# Minibinder substitutions against a bacterial Nudix hydrolase domain-containing protein

The target was a Nudix hydrolase domain-containing protein from Bacteria.

Target sequence: MKLDKVIRKLEEALKKPLPGKMGQGTMAPKPIDARRFSLNIPENHRKGAVLMLFYQDEEGCLVPFIKRPTYEGVHSGQIAFPGGKWELTDLNLGETALREAEEEIGVDRNKVELIGRLTDLYIPASNFMVSPFIGFTHEKPEFRPDPFEVERIITFPLSDLLDQKIRKMGSVNIDSGLKLETPYFDIDQEMVWGATAMILGEFMQLWENSRE

Starting minibinder sequence: SRRRARDLDHLVEIQLQLLAEILGDEDIEESVNDDERDLLRRYARALLDGDEEEAEEAFQEIVEAFGLSDEEAEEFNLLMQVLVAIDRQFGPR

Folding the sequences together gives this model.
Amino acid sequence: MKLDKVIRKLEEALKKPLPGKMGQGTMAPKPIDARRFSLNIPENHRKGAVLMLFYQDEEGCLVPFIKRPTYEGVHSGQIAFPGGKWELTDLNLGETALREAEEEIGVDRNKVELIGRLTDLYIPASNFMVSPFIGFTHEKPEFRPDPFEVERIITFPLSDLLDQKIRKMGSVNIDSGLKLETPYFDIDQEMVWGATAMILGEFMQLWENSRE
Amino acid sequence: SRRRARDLDHLVEIQLQLLAEILGDEDIEESVNDDERDLLRRYARALLDGDEEEAEEAFQEIVEAFGLSDEEAEEFNLLMQVLVAIDRQFGPR
């Protein structure tokens, strides 16, 4: 799959209404149910951004993810897009996404072009609103993981990401040995679930709704 | 830390909203006393710290304090643990 074709398809898809919470909900952990848990979102919520980055490699169009480090007393490290908290020096949340991607995985932000964004996702435990951005770069990045934020970088072909065989239902272990049944993506033998999976769920619906 | 203090206060509010929905008691935030709020804060702290023994102890005290049935308790505990687990995907605490 070629990057230029991916960019054109996404640019057309992003001109239409986003799938939104319905797309996100296809990957929501059980027993989360938006109707049952209508949590209030305070106006003073924190905010941040993540970047879904597309680049071309010899093997096709790829997307980088990061595996977060594991802390003592918590379950195994989670898979996420590069990203983080908004800072006062960021002119907007797109700049947050670019700055955090540069800091966490070393991508040259000056070579990344943002083409749009997905629906904001509220993370209740930290009162945090995540804005997912879609961008691309024509140059293969020289990744430099920040060891304080990143255990490892996972690059995954878009063609494999679109394969429905990686969408599974299964158990993840969370703290106290409790098992959670959740939909997830099997990406490079990592279980990608939770907020990252919900963002991917909206992306998949965006992609599938595009005829081009 | 300062972020930790804000996270604890917010997680107490999340717990009150969940308890209100689980118990069908819309007035629970107004009726909760200081001891009950401290207990909810203790549970939130244990969850954020990953302190499984303390989380289990605080959870059982919540069950007693709010009179949760087995099903209500299981739902409350699972939802709180899931919400905290999702939070960890977005950088340092």

All structures and binding outcomes below were computed, not measured, and would need experiments to confirm them.

## Round 1: P92→L

The first substitution was made in the starting design, which was the first incumbent: the best design so far, against which each new variant was compared. P92 sat in the loop near the binder's C-terminal end, where it made only slight contact with the target's Y71. Leucine is also nonpolar, but its side chain is longer and more flexible.

The variant ranked about level with the incumbent in the prediction, so P92 stayed. L92 rested against the target's F128, a sensible match of two nonpolar side chains. Elsewhere, binder residue E21 gained a salt bridge with the target's R35, while L18 and E21 both lost contact with the target's F37. This mixture of gains and losses may be why the ranking hardly moved.

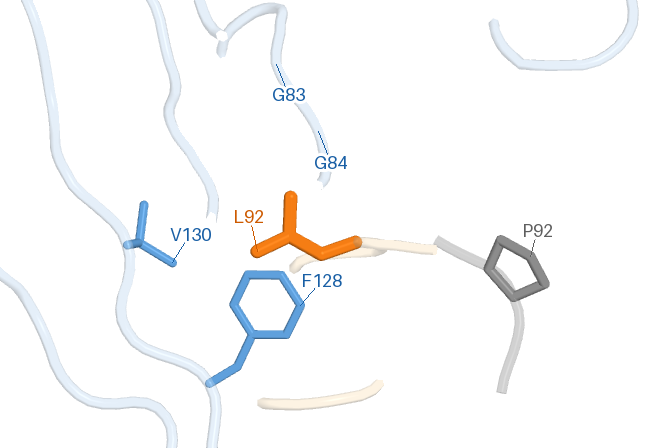
P92→L, with the old side chain in gray, the new one in orange and target residues G83, G84, F128 and V130 in blue. Only one of the repeated predictions is pictured each time, with dashes for its possible hydrogen bonds; the text goes by what most predictions agree on, which may be fewer bonds.

## Round 2: V82→T

V82 lay on the binder's fourth helix, against the target's P29, I32 and L180. Threonine is close to valine in size but carries a polar hydroxyl group.

The substitution was favored by the calculation, and T82 was carried forward in a new incumbent. T82 kept all three of valine's contacts and added one with the target's P31. Similar size probably let it fill the same space. The contacts do not fully explain the gain, though, since binder residues L78 and F90 each lost a contact, with the target's L178 and V50 respectively.

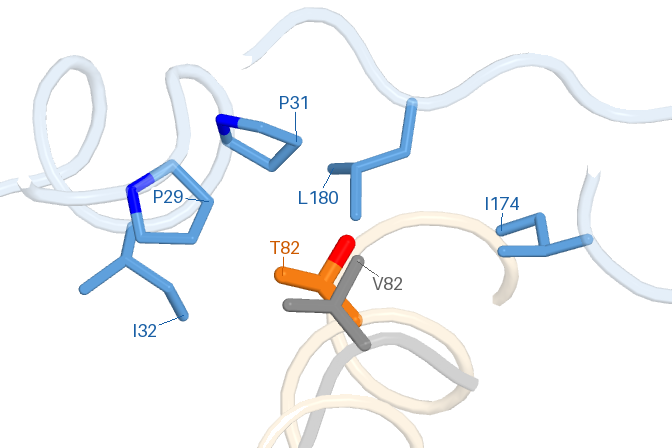
V82→T beside target residues P29, P31, I32, I174 and L180.

## Round 3: T82→A

The same position was changed again. In the incumbent, T82 touched the target's P29, P31, I32 and L180. Alanine is smaller and has no hydroxyl group.

This variant ranked worse in the prediction, and T82 was kept. A82 still met I32 and L180 but no longer reached P29 or P31. The likely reason is size: alanine's short side chain leaves part of this surface uncovered.

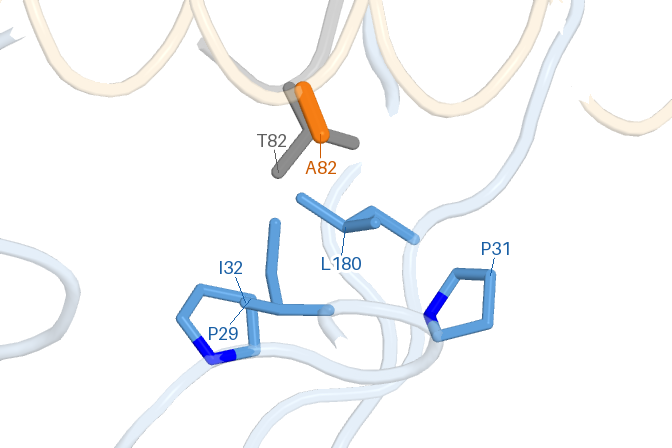
T82→A beside target residues P29, P31, I32 and L180.

## Round 4: D49→A

D49 was on the binder's second helix and had no lasting contact with the target. Alanine removed its negative charge and shortened the side chain.

The calculation put the variant about even with the incumbent, so D49 remained. A49 had no lasting contact with the target either. A residue that does not take part in the interface would be expected to have little direct influence on predicted binding.

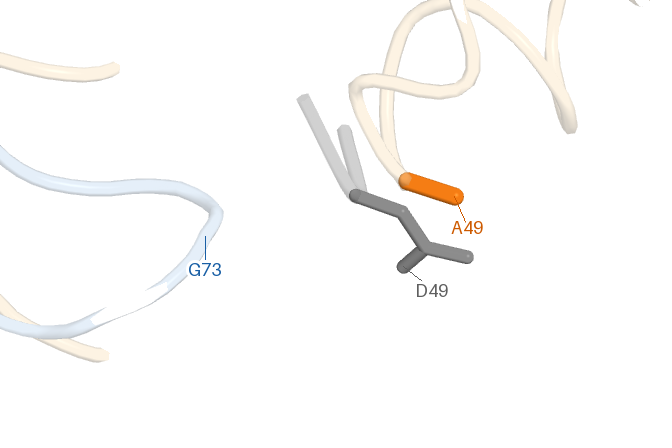
D49→A, with the nearby target residue G73.

## Round 5: R93→K

R93, the binder's last residue, made only a glancing contact with the target's K85. Lysine preserved the positive charge on a different side chain.

Predicted binding was essentially unchanged, and R93 stayed. K93 formed a salt bridge with the target's E100, a natural pairing of opposite charges. The new contact brought no visible benefit, perhaps because a charge pair at a flexible chain end adds little.

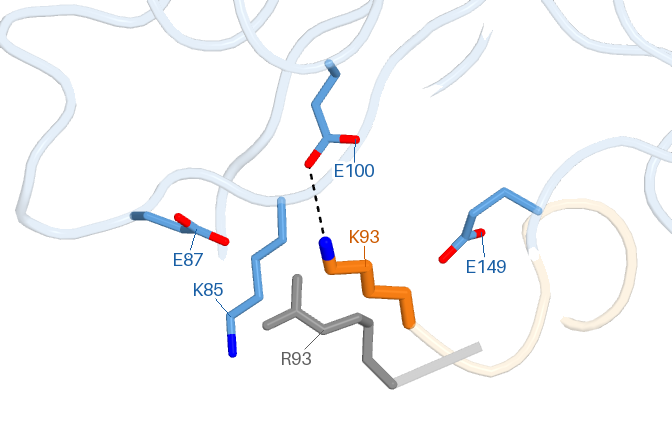
R93→K beside target residues K85, E87, E100 and E149.

## Round 6: L83→F

On the fourth helix, L83 packed against the target's I32 and P124. Phenylalanine kept the position nonpolar but added a bulkier aromatic ring.

The variant neither gained nor lost appreciably in the prediction, and the incumbent kept L83. F83 held both original contacts and also reached the target's L39. The larger side chain evidently fitted, but the contacts do not show why the additional one failed to help.

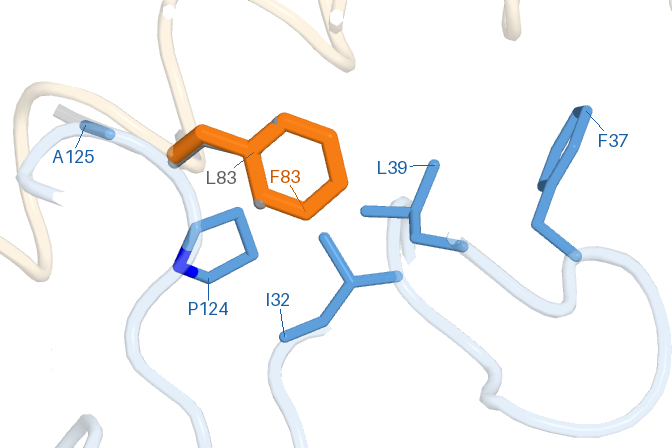
L83→F beside target residues I32, F37, L39, P124 and A125.

## Round 7: E75→I

E75, at the start of the fourth helix, formed a salt bridge with the target's R35. Isoleucine replaced its negative charge with a nonpolar, branched side chain.

The variant came out behind in the prediction, so E75 was retained. I75 still lay against R35 but could not pair with its positive charge. Loss of that attraction is the likeliest reason for the lower ranking.

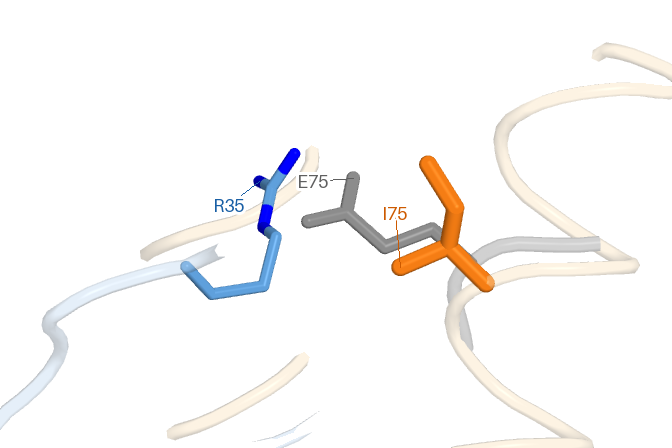
E75→I beside target residue R35.

## Round 8: L11→E

L11, on the binder's first helix, packed against the target's A125. Glutamate put a negative charge where there had been a nonpolar side chain.

The calculation strongly disfavored this substitution, and L11 stayed. E11 made only weak contact with the target's P124, A125 and S126. Nearby, D7 lost its salt bridge with the target's R46, and H10 lost its hydrogen bond to the backbone of P124. A charged group probably suits this largely nonpolar patch poorly.

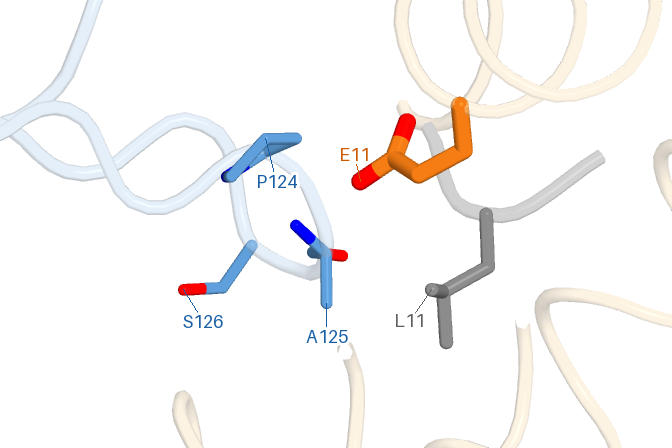
L11→E beside target residues P124, A125 and S126.

## Round 9: I86→K

I86, on the fourth helix, packed against the target's P29. Lysine exchanged a compact nonpolar side chain for a long, positively charged one.

The variant ranked far worse, and I86 remained in the incumbent. The prediction did not settle on a reliable arrangement for the complex, so no new contacts can be described. One plausible reason is that lysine's charge was poorly accommodated where isoleucine had met a nonpolar proline.

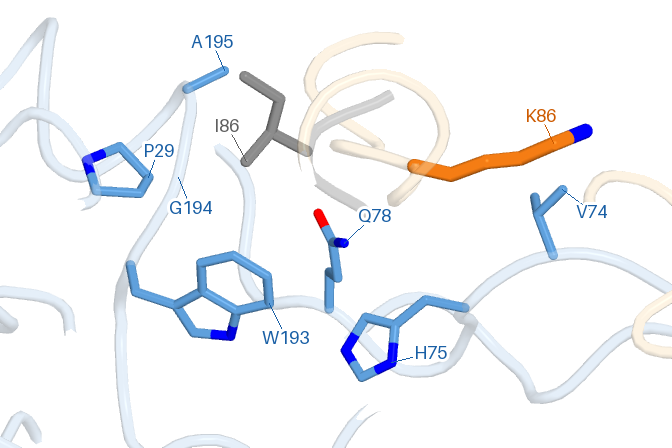
I86→K, with the variant laid onto the earlier design's pose, beside target residues P29, V74, H75, Q78, W193, G194 and A195.

## Round 10: L79→Q

L79 packed against the target's P31 and F37 from the fourth helix. Glutamine is of comparable length but ends in a polar amide.

Predicted binding fell sharply, and L79 was kept. Q79 made a hydrogen bond to the backbone of P31 and touched P31 and I32, but it lost F37. On the first helix, Q17 also lost its hydrogen bond to the backbone of the target's N40. The new hydrogen bond apparently did not make up for the lost nonpolar contact with the aromatic ring of F37.

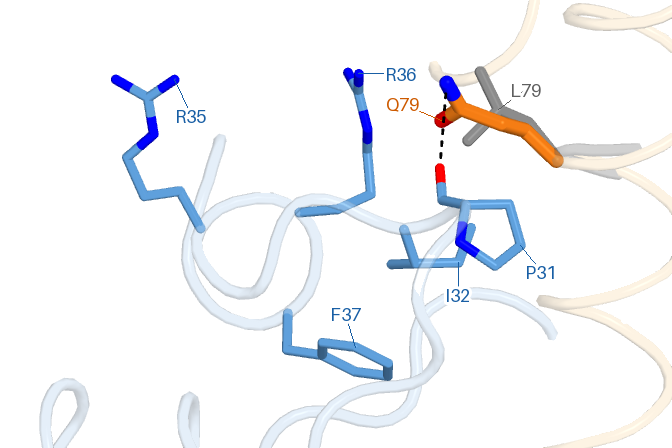
L79→Q beside target residues P31, I32, R35, R36 and F37.

## Round 11: Q89→D

Q89, near the end of the fourth helix, had only light contact with the target's A80, A195 and T196. Aspartate is shorter and negatively charged.

This variant came out far behind in the prediction, leaving Q89 in place. Yet D89 formed hydrogen bonds to the backbone of A195 and T196 and to the side chain of T196. Binder residue R93 also gained a salt bridge with the target's E149. The contacts therefore do not explain the result; a cost of placing a negative charge here is possible, but they do not show it.

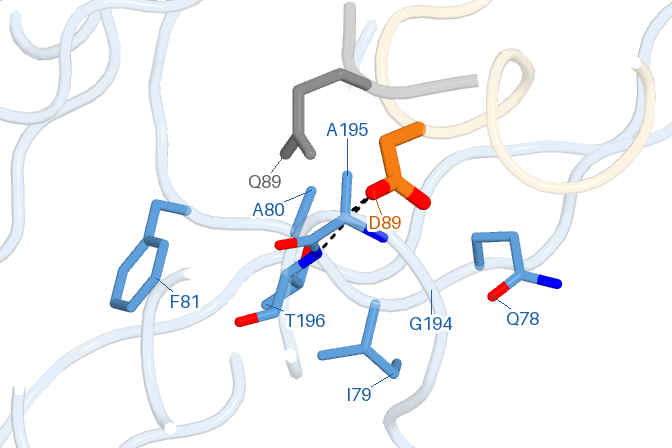
Q89→D beside target residues Q78, I79, A80, F81, G194, A195 and T196.

## Round 12: L79→Y

Position 79 was revisited, starting again from leucine in contact with the target's P31 and F37. Tyrosine offered a large aromatic ring with a hydroxyl group.

The variant ranked about the same as the incumbent, which kept L79. Y79 touched the target's I32, R35 and F37, giving up P31. Unlike glutamine, it retained the contact with F37, and its aromatic ring is a reasonable partner for that residue. This may be why it was tolerated.

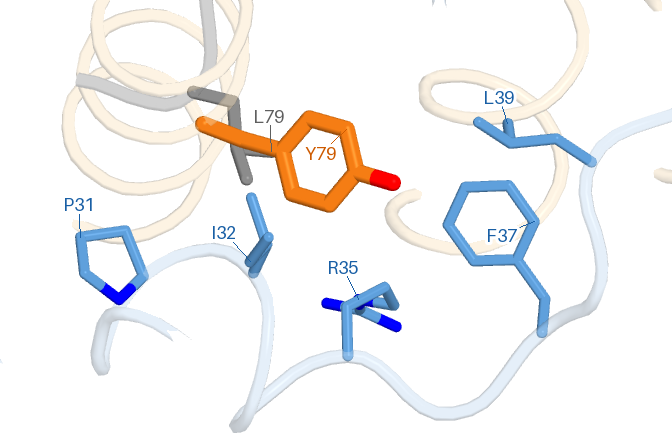
L79→Y beside target residues P31, I32, R35, F37 and L39.

## Round 13: L78→K

L78, the neighboring residue on the fourth helix, packed against the target's P31. Lysine brought a longer side chain with a positive charge.

The substitution was disfavored by the calculation, and L78 stayed. K78 left P31 and lay against the target's L178 instead. Binder residue E52 also moved away from the target's D175. A likely reason is that a charged side chain is a weaker match than leucine for these nonpolar neighbors.

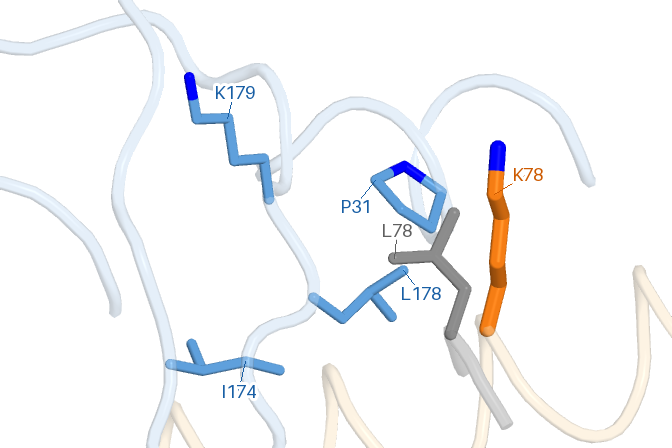
L78→K beside target residues P31, I174, L178 and K179.

## Round 14: A85→F

A85, on the fourth helix, lightly touched the target's I174 and W193. Phenylalanine put a large aromatic ring in place of one of the smallest side chains.

The variant ranked worse, so A85 was retained. F85 packed against the target's V172, I174 and W193, but the binder's pose shifted. T82 lost its contact with P29, and F90 exchanged V130 for Q78 and W193. The added bulk probably forced this rearrangement, costing more than the new contacts returned.

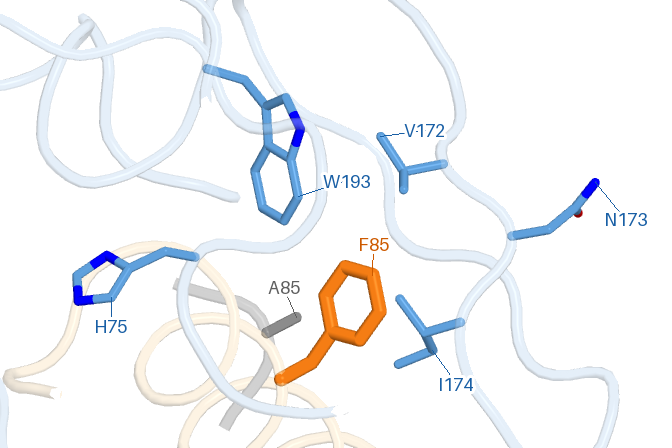
A85→F beside target residues H75, V172, N173, I174 and W193.

## Round 15: F90→M

F90, near the end of the fourth helix, packed against the target's V130. Methionine is also nonpolar, but it has a slimmer, flexible side chain instead of a rigid ring.

This variant came out ahead in the prediction and became the incumbent. M90 packed against the target's I123 and A195. The backbone of R93 gained a hydrogen bond to R46, while D7 lost its salt bridge with that same target residue. Methionine's flexibility may have helped it settle between I123 and A195.

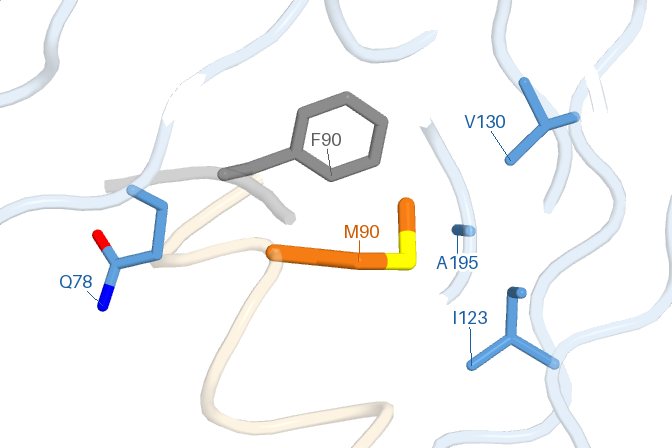
F90→M, with the old binder laid onto the new pose, beside target residues Q78, I123, V130 and A195.

## The final design

The best design carried two substitutions, V82→T and F90→M, and ranked far better than the starting design in the prediction.

Final minibinder sequence: SRRRARDLDHLVEIQLQLLAEILGDEDIEESVNDDERDLLRRYARALLDGDEEEAEEAFQEIVEAFGLSDEEAEEFNLLMQTLVAIDRQMGPR

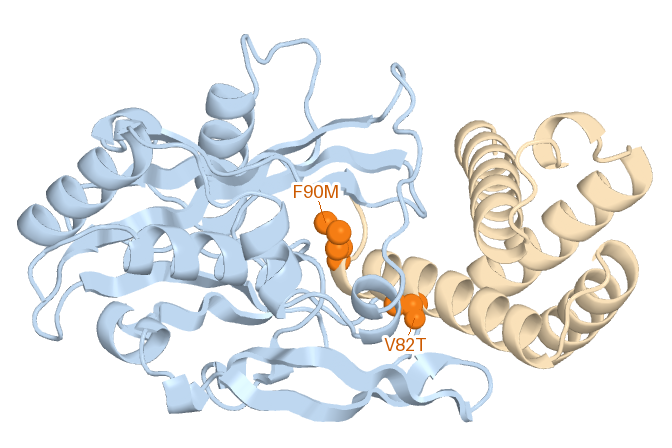
The whole final complex, with the target in pale blue, the binder in pale orange and the side chains that differ from the start shown as orange spheres.

## What this target wants from a binder

The predictions favor a mostly nonpolar face on the binder's fourth helix. Position 79 needs a side chain that can stay against the target's F37: leucine and tyrosine ranked alike, while glutamine fell far behind. Leucine suits position 78 better than lysine, and position 86 favors isoleucine over lysine. Position 83 accepts either leucine or phenylalanine.

Size matters too. At position 82, threonine ranked above both valine and alanine, so filling the space matters, but a small polar group is acceptable. Position 85 favors alanine over bulky phenylalanine, and position 90 favors methionine over phenylalanine.

On the first helix, L11 should stay nonpolar beside A125. H10 and Q17 supply predicted hydrogen bonds to the target, including its backbone at P124 and N40, but neither was varied, so their importance remains untested.

Charge is useful where it has a partner: glutamate at position 75 can pair with the target's R35. Charges are best avoided at positions 11, 78 and 86, and aspartate at 89, although the contacts leave that last result unexplained. More contacts did not reliably mean a better prediction, so a new one is worth most when it leaves the existing fit intact.